Side-chain changes in a nanobody designed against a START-like protein

The target is a START-like domain-containing protein from Cytophagales, and the sequence used may be a single domain of it. The site is a mostly helical surface with a few bordering loops. All structures and outcomes described here are computed predictions, and none is an experimental measurement.

Target sequence: MAKNCFEHEYEINASQRILYPYLNTAGGLSQWFAENVTIDYDKNFNFHVDGEVHRARIAATRRDQFIRFEYLPENGHKTEGGDLDFLEFHLEKNDFTDSTFLRIKECSSDEMDPEELREIWDGLVGLLREMVGG

Starting nanobody (VHH, 114 residues): DVQLQESGGGLVQAGGSLRLSCAASGSLSDFFAVGWWRQAPGKEREFVARIDLDGTTSLADSVKGRFTISIDSAENTLALQMNRLKPEDTAVYYCFAMGRRIYWGQGTQVTVSS

Modelled complex:
Amino acid sequence: MAKNCFEHEYEINASQRILYPYLNTAGGLSQWFAENVTIDYDKNFNFHVDGEVHRARIAATRRDQFIRFEYLPENGHKTEGGDLDFLEFHLEKNDFTDSTFLRIKECSSDEMDPEELREIWDGLVGLLREMVGG
Amino acid sequence: DVQLQESGGGLVQAGGSLRLSCAASGSLSDFFAVGWWRQAPGKEREFVARIDLDGTTSLADSVKGRFTISIDSAENTLALQMNRLKPEDTAVYYCFAMGRRIYWGQGTQVTVSS
């Protein structure tokens, strides 16, 4: 079964050490990514978006560089053959400018319009830029 | 707008201790993470320590075992306890807080003499 993937790279004027806490913590993600983010006892991240809760767990990390969230298979998130919906953040330093490239990849069974997804992510990253750029 | 003010810096002999404090004009609990960076003369600013709202701490390898970061909720202050200080710890130390904005203090000088 095919998944729809959004993938885009943004340049942000902040170091990986500054950016990563906004990506890998409930408190940080609550600032820009979702209305609220909590972590339950089982270490699941609960993303509160548009009055819905999307539950995910951390599947992989690399300190200050990478994090992958895999969504639990619930209404709206589906598995077939072990393929979960997921969200990845990847950080890479721009050695020429001391800025950071943030690559976002999100794959889901949702058939949302790609242009609409791009606008949503552009808006979210805009908030993140304001927070880390001071 | 939140303001951060460091105190507790000064001159200390190698092997000695200092305790830095950072006071905030608002509640430190409004930030998801608070901590310290430092900048030695002629060097780039480097990470020292961070404490997240849930109490999880992160320290730079160069200070592990010597520095301890903590929050005093009653006093609404962030502290950095620095033990077994070395001349290499000489720097301006900056408090920072992460929330909807990142706030920085003006810095406090720590000088470690041999």
């Amino acid at each position: 079964m095919a998944k729809n993937c959004f993938e885009h790279e943004y340049e942000i004027n902040a170091s990986q050490r500054i950016l990563y806490p906004y990506l890998n913590t409930a408190g940080g993600l609550s600032q820009w990514f979702a209305e609220n983010v909590t972590i339950d006892y089982d270490k699941n991240f609960n993303f509160h978006v548009d009055g819905e809760v999307h539950r995910a767990r951390i599947a992989a990390t690399r300190r200050d560089q990478f994090i992958r969230f895999e969504y639990l298979p619930e209404n709206g998130h589906k598995t077939e053959g072990g393929d979960l919906d997921f969200l990845e953040f990847h950080l890479e330093k721009n050695d020429f400018t001391d800025s950071t490239f943030l690559r976002i990849k999100e794959c889901s069974s949702d058939e949302m319009d790609p242009e609409e997804l791009r606008e949503i992510w552009d808006g979210l990253v805009g908030l993140l830029r304001e927070m880390v750029g001071g | 707008d939140v303001q951060l003010q460091e105190s507790g810096g000064g001159l200390v002999q190698a092997g000695g201790s200092l305790r830095l404090s950072c006071a905030a004009s608002g509640s430190l609990s409004d930030f998801f993470a608070v901590g310290w960076w430092r900048q030695a003369p002629g060097k780039e600013r480097e990470f020292v320590a961070r404490i997240d709202l849930d109490g999880t701490t992160s320290l730079a390898d160069s200070v592990k075992g010597r520095f301890t970061i903590s929050i005093d909720s009653a006093e609404n202050t962030l502290a950095l306890q620095m033990n077994r200080l070395k001349p290499e710890d000489t720097a301006v130390y900056y408090c920072f807080a992460m929330g909807r904005r990142i706030y920085w203090g003006q810095g406090t000088q720590v000088t470690v003499s041999s």

Residues are numbered sequentially along each chain, without an antibody numbering scheme. The site includes target residues R17, I18, P21, Y22, G27, G28 and Q31, together with M131 and V132 near the C-terminus. The starting binder meets it through all three CDRs and through framework residues W37 and F47. Each variant is made from the running best, initially the starting design, and compared with it.

The first variant carries F32N in CDR1, where the binder's phenylalanine lies against target P21, Y22, G27, G28 and Q31. It is predicted to bind far worse, and no reliable pose emerges. Glycines leave the target backbone open to a flat ring, and a small polar amide probably cannot cover that surface.

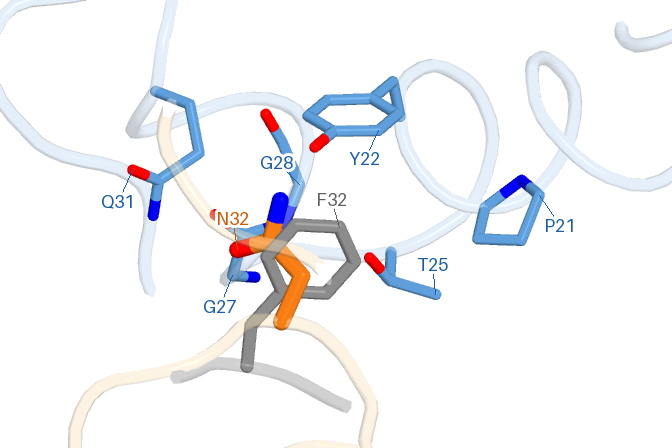
F32N, laid onto the earlier pose, near target P21, Y22, G27, G28 and Q31, with the old side chain in gray, the new one in orange and target residues in blue. In every panel, a dashed line is a polar contact in that particular model; the text goes by what most predictions agree on, which may be fewer bonds.

F32M replaces the same ring, which spans the patch from target P21 to Q31, with a flexible nonpolar chain. The variant scores far below the running best, and its placement is uncertain. Hydrophobicity alone appears insufficient here, perhaps because methionine lacks a broad, rigid face.

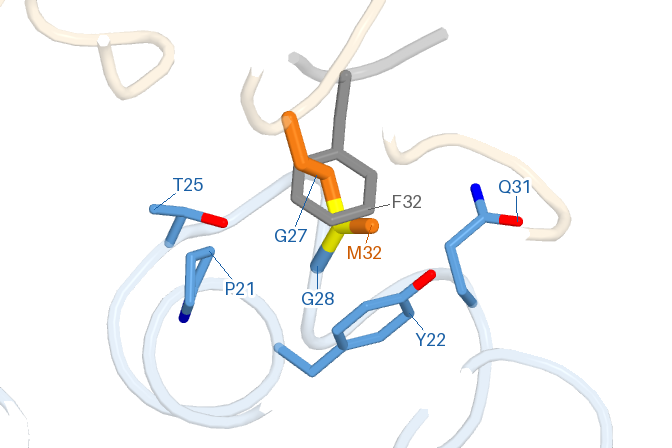
F32M with target P21, Y22, G27, G28 and Q31.

In CDR3, G99I adds a branched side chain to a binder glycine whose backbone forms a hydrogen bond with target Y22. The change is expected to reduce affinity sharply. No dependable complex is obtained, possibly because isoleucine crowds the target or restricts the backbone shape that the bond requires.

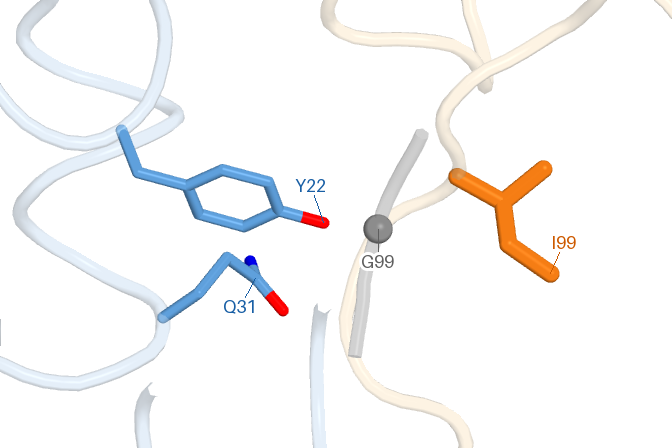
G99I with target Y22 and Q31.

G99Y puts an aromatic ring at that same backbone contact with target Y22. This variant ranks much lower than the running best and has no well-defined pose. Tyrosine can stack and form hydrogen bonds, but there may be no room for it to do either.

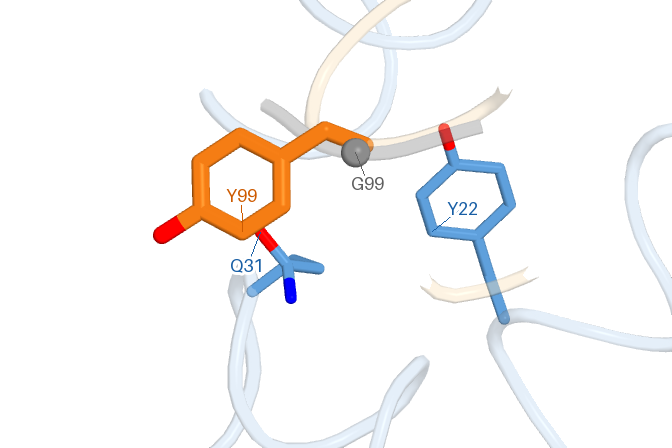
G99Y, laid onto the earlier pose, with target Y22 and Q31.

R100E reverses the charge of the next CDR3 residue, an arginine that bonds to target Q31 through its backbone. The variant is predicted to bind much more weakly, with no trustworthy placement. Glutamate retains the backbone groups, so the original contact does not explain the loss. The target is acidic overall, which may disfavor the negative charge.

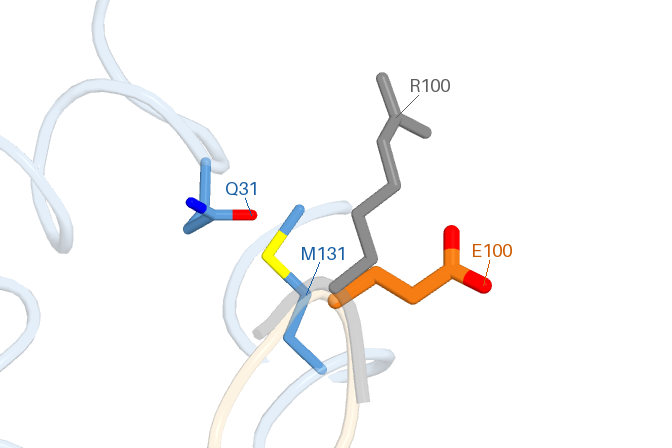
R100E, laid onto the earlier pose, with target Q31 and M131.

I102Q alters a CDR3 isoleucine that rests against target I18, Y22 and V132 and shares a backbone-to-backbone hydrogen bond with M131. The result scores far below the running best. Glutamine still touches I18 and forms hydrogen bonds to Y22 and the M131 backbone, but it no longer packs against Y22 or V132. The polar contacts apparently fail to repay the loss of nonpolar packing.

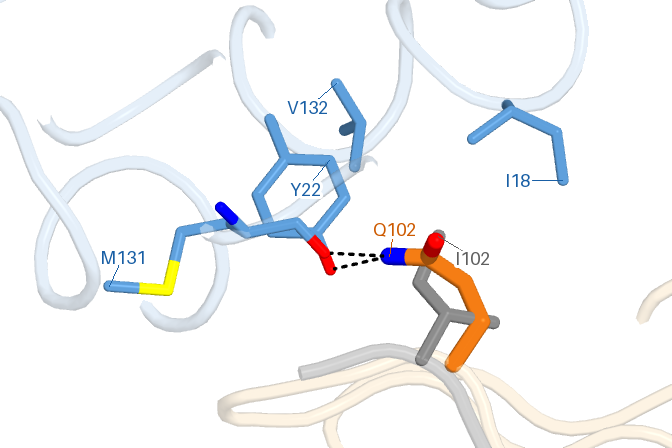
I102Q with target I18, Y22, M131 and V132.

G99Q places a flexible polar side chain on the glycine that bonds to target Y22. It is predicted to bind far worse, and the binder finds no convincing position. Branched, aromatic and polar replacements now give the same result, suggesting that the position needs glycine's small size or backbone freedom.

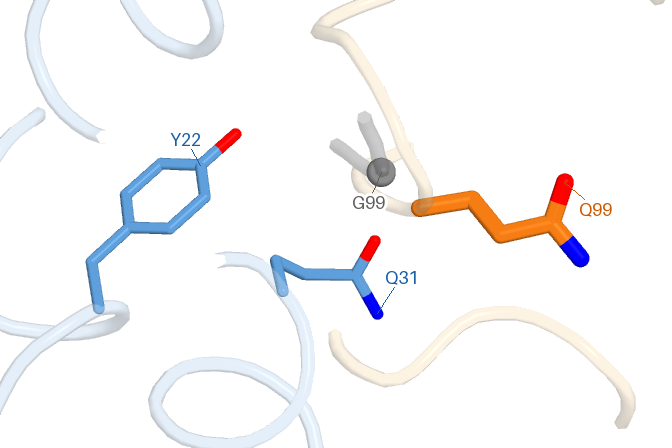
G99Q with target Y22 and Q31.

The next variant combines R100V, at the backbone contact with target Q31, and I102K, at the contact with I18, Y22, M131 and V132. Together they are expected to reduce affinity greatly, and the pose is unresolved. Lysine would bring a charge into a nonpolar pocket while valine removes a long basic side chain, but their effects cannot be separated.

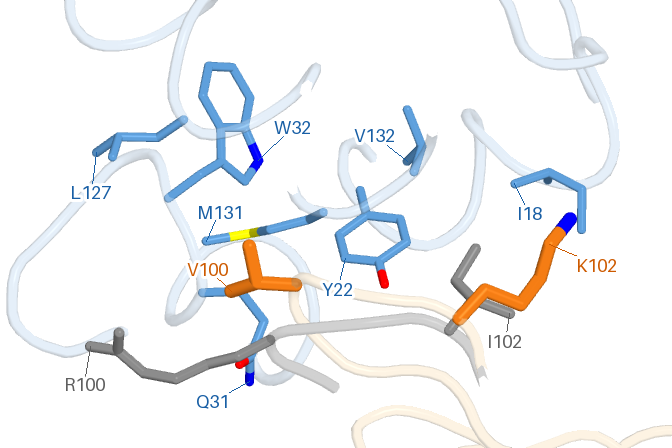
I102K and R100V, laid onto the earlier pose, with target I18, Y22, Q31, M131 and V132.

F32T and I102M together replace the ring over target P21 and Y22 and the isoleucine beside I18 and V132. The variant ranks far lower and adopts a different pose. Binder T32 makes no consistent target contact, while M102 touches target M112 and bonds to D110 through its backbone. Losing the ring could account for the move, although neither change is tested alone.

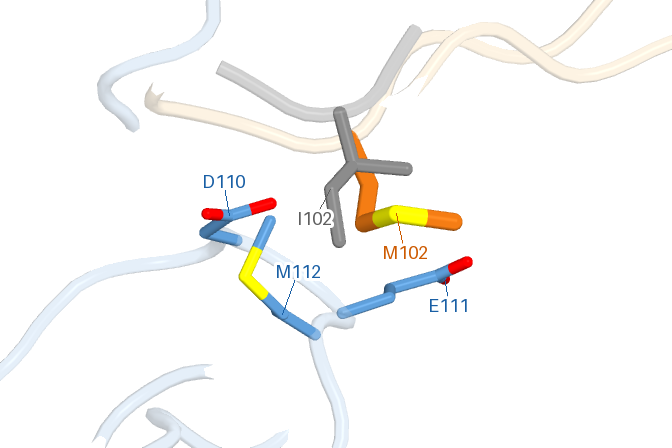
I102M with target D110, E111 and M112, the old binder laid onto the new pose.

I102L shifts the branch point of the side chain that meets target I18, Y22 and V132. This variant is predicted to bind better and becomes the running best, so L102 is carried forward. Leucine keeps the same packing partners and the backbone bond with M131. The contacts therefore do not explain the gain, though a closer fit of shape is plausible.

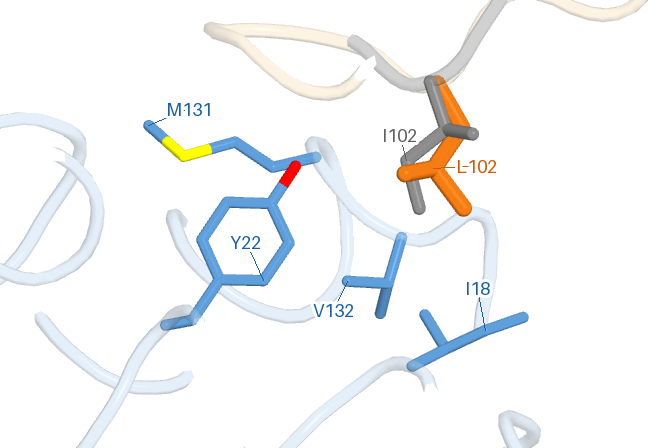
I102L with target I18, Y22, M131 and V132.

R50D changes a CDR2 arginine that lies against target P21, and the accompanying L102T shortens the leucine against I18, Y22 and V132. The pair scores far below the running best, without a reliable pose. Both new residues are short and polar and would probably cover these nonpolar surfaces poorly. Either or both could be responsible.

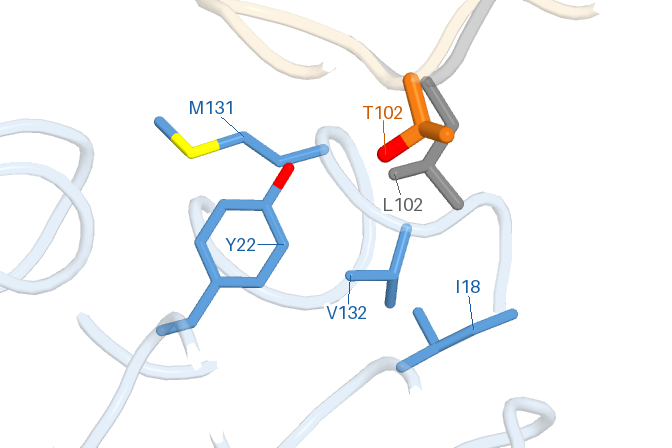
L102T, laid onto the earlier pose, with target I18, Y22, M131 and V132.

F32L substitutes a branched aliphatic group for the ring on target P21, Y22, G27, G28 and Q31. The variant is predicted to bind much more weakly and cannot be placed with confidence. As with methionine, nonpolar character does not suffice, which supports a need for the size and flatness of phenylalanine.

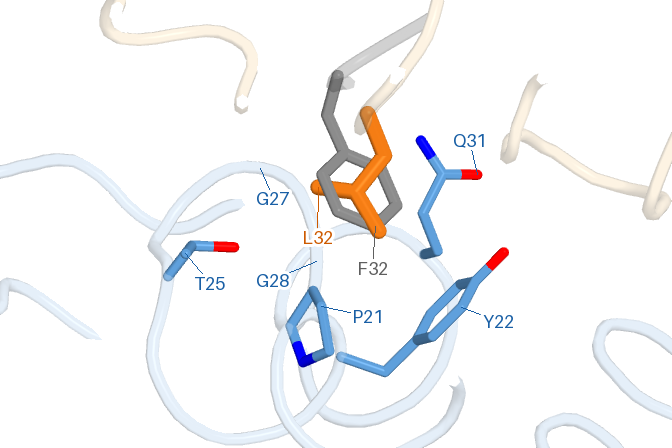
F32L with target P21, Y22, G27, G28 and Q31.

L102W introduces a large aromatic group where leucine contacts target I18, Y22, M131 and V132. It ranks far below the running best, and no credible pose is found. The indole is probably too bulky for the pocket and may disturb the backbone pairing with M131.

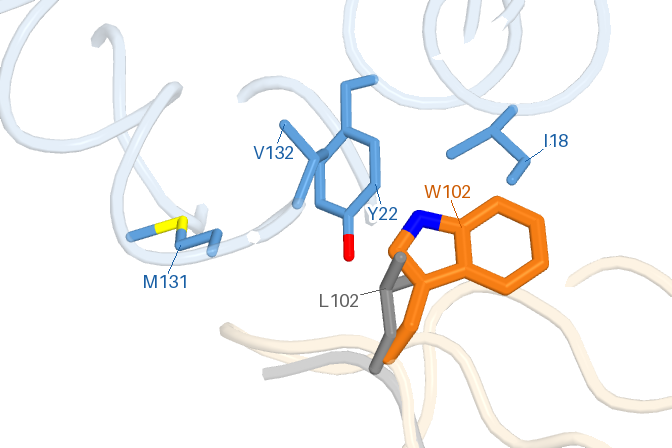
L102W, laid onto the earlier pose, with target I18, Y22, M131 and V132.

R100F exchanges the arginine at the backbone contact with target Q31 for an uncharged ring. A large reduction in affinity is expected, and the binding position is again uncertain. Taken with the glutamate result, this suggests that the position prefers a long, positively charged side chain.

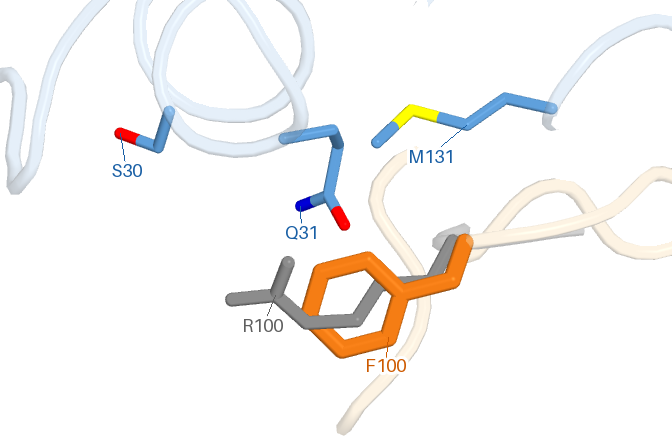
R100F, laid onto the earlier pose, with target S30, Q31 and M131.

R50M and R100K replace two binder arginines, the first lying on target P21 and the second bonded through its backbone to Q31. This variant is predicted to bind more tightly and becomes the running best, with both changes retained. M50 still rests on P21, and K100 keeps the backbone bond while adding a hydrogen bond to the backbone of Q31. Elsewhere, binder S58 gains a hydrogen bond to target R17. Methionine may suit the nonpolar proline, and lysine preserves the positive charge, but the gain cannot be assigned to either alone.

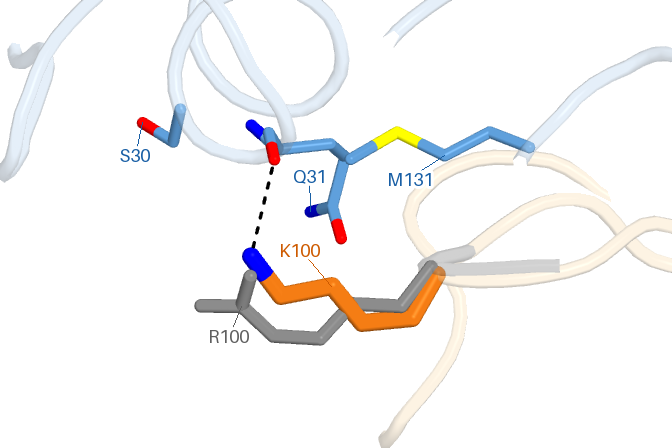
R100K with target S30, Q31 and M131.

The best design overall carries R50M, R100K and I102L. It is predicted to bind far better than the starting design, and its interface is modelled with confidence.

Final sequence: DVQLQESGGGLVQAGGSLRLSCAASGSLSDFFAVGWWRQAPGKEREFVAMIDLDGTTSLADSVKGRFTISIDSAENTLALQMNRLKPEDTAVYYCFAMGKRLYWGQGTQVTVSS

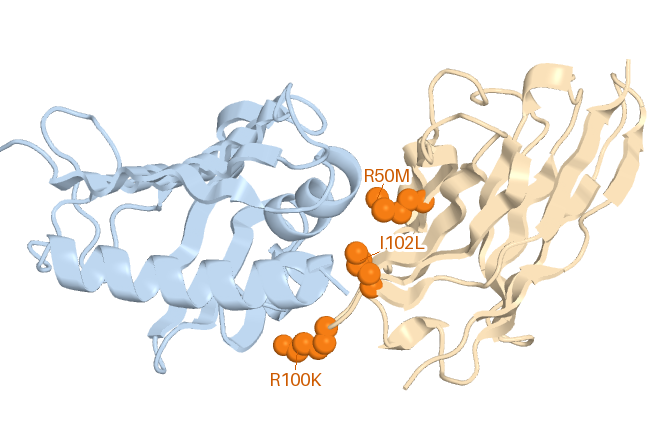
The final complex, with the target in pale blue, the binder in pale orange and the side chains that differ from the start as orange spheres.

The predictions favor a binder that covers the target's nonpolar I18, P21 and Y22 with closely fitted side chains and anchors CDR3 through backbone hydrogen bonds to Y22, Q31 and M131. They favor phenylalanine at binder position 32, glycine at 99 and a medium-sized aliphatic residue at 102, where leucine ranks highest. Position 100 appears to need a long basic side chain, and lysine there is favored in combination with methionine at 50. Binder W37, F47, S58, M98 and W104 complete the modelled interface around target R17, I18, P21 and Y22, although none is varied. Framework E44 lies near the like-charged target D98, a possible repulsion that is also untested. The predictions argue against removing the ring at 32, adding a side chain at 99, placing an acidic or aromatic residue at 100, and putting a polar or oversized residue at 102.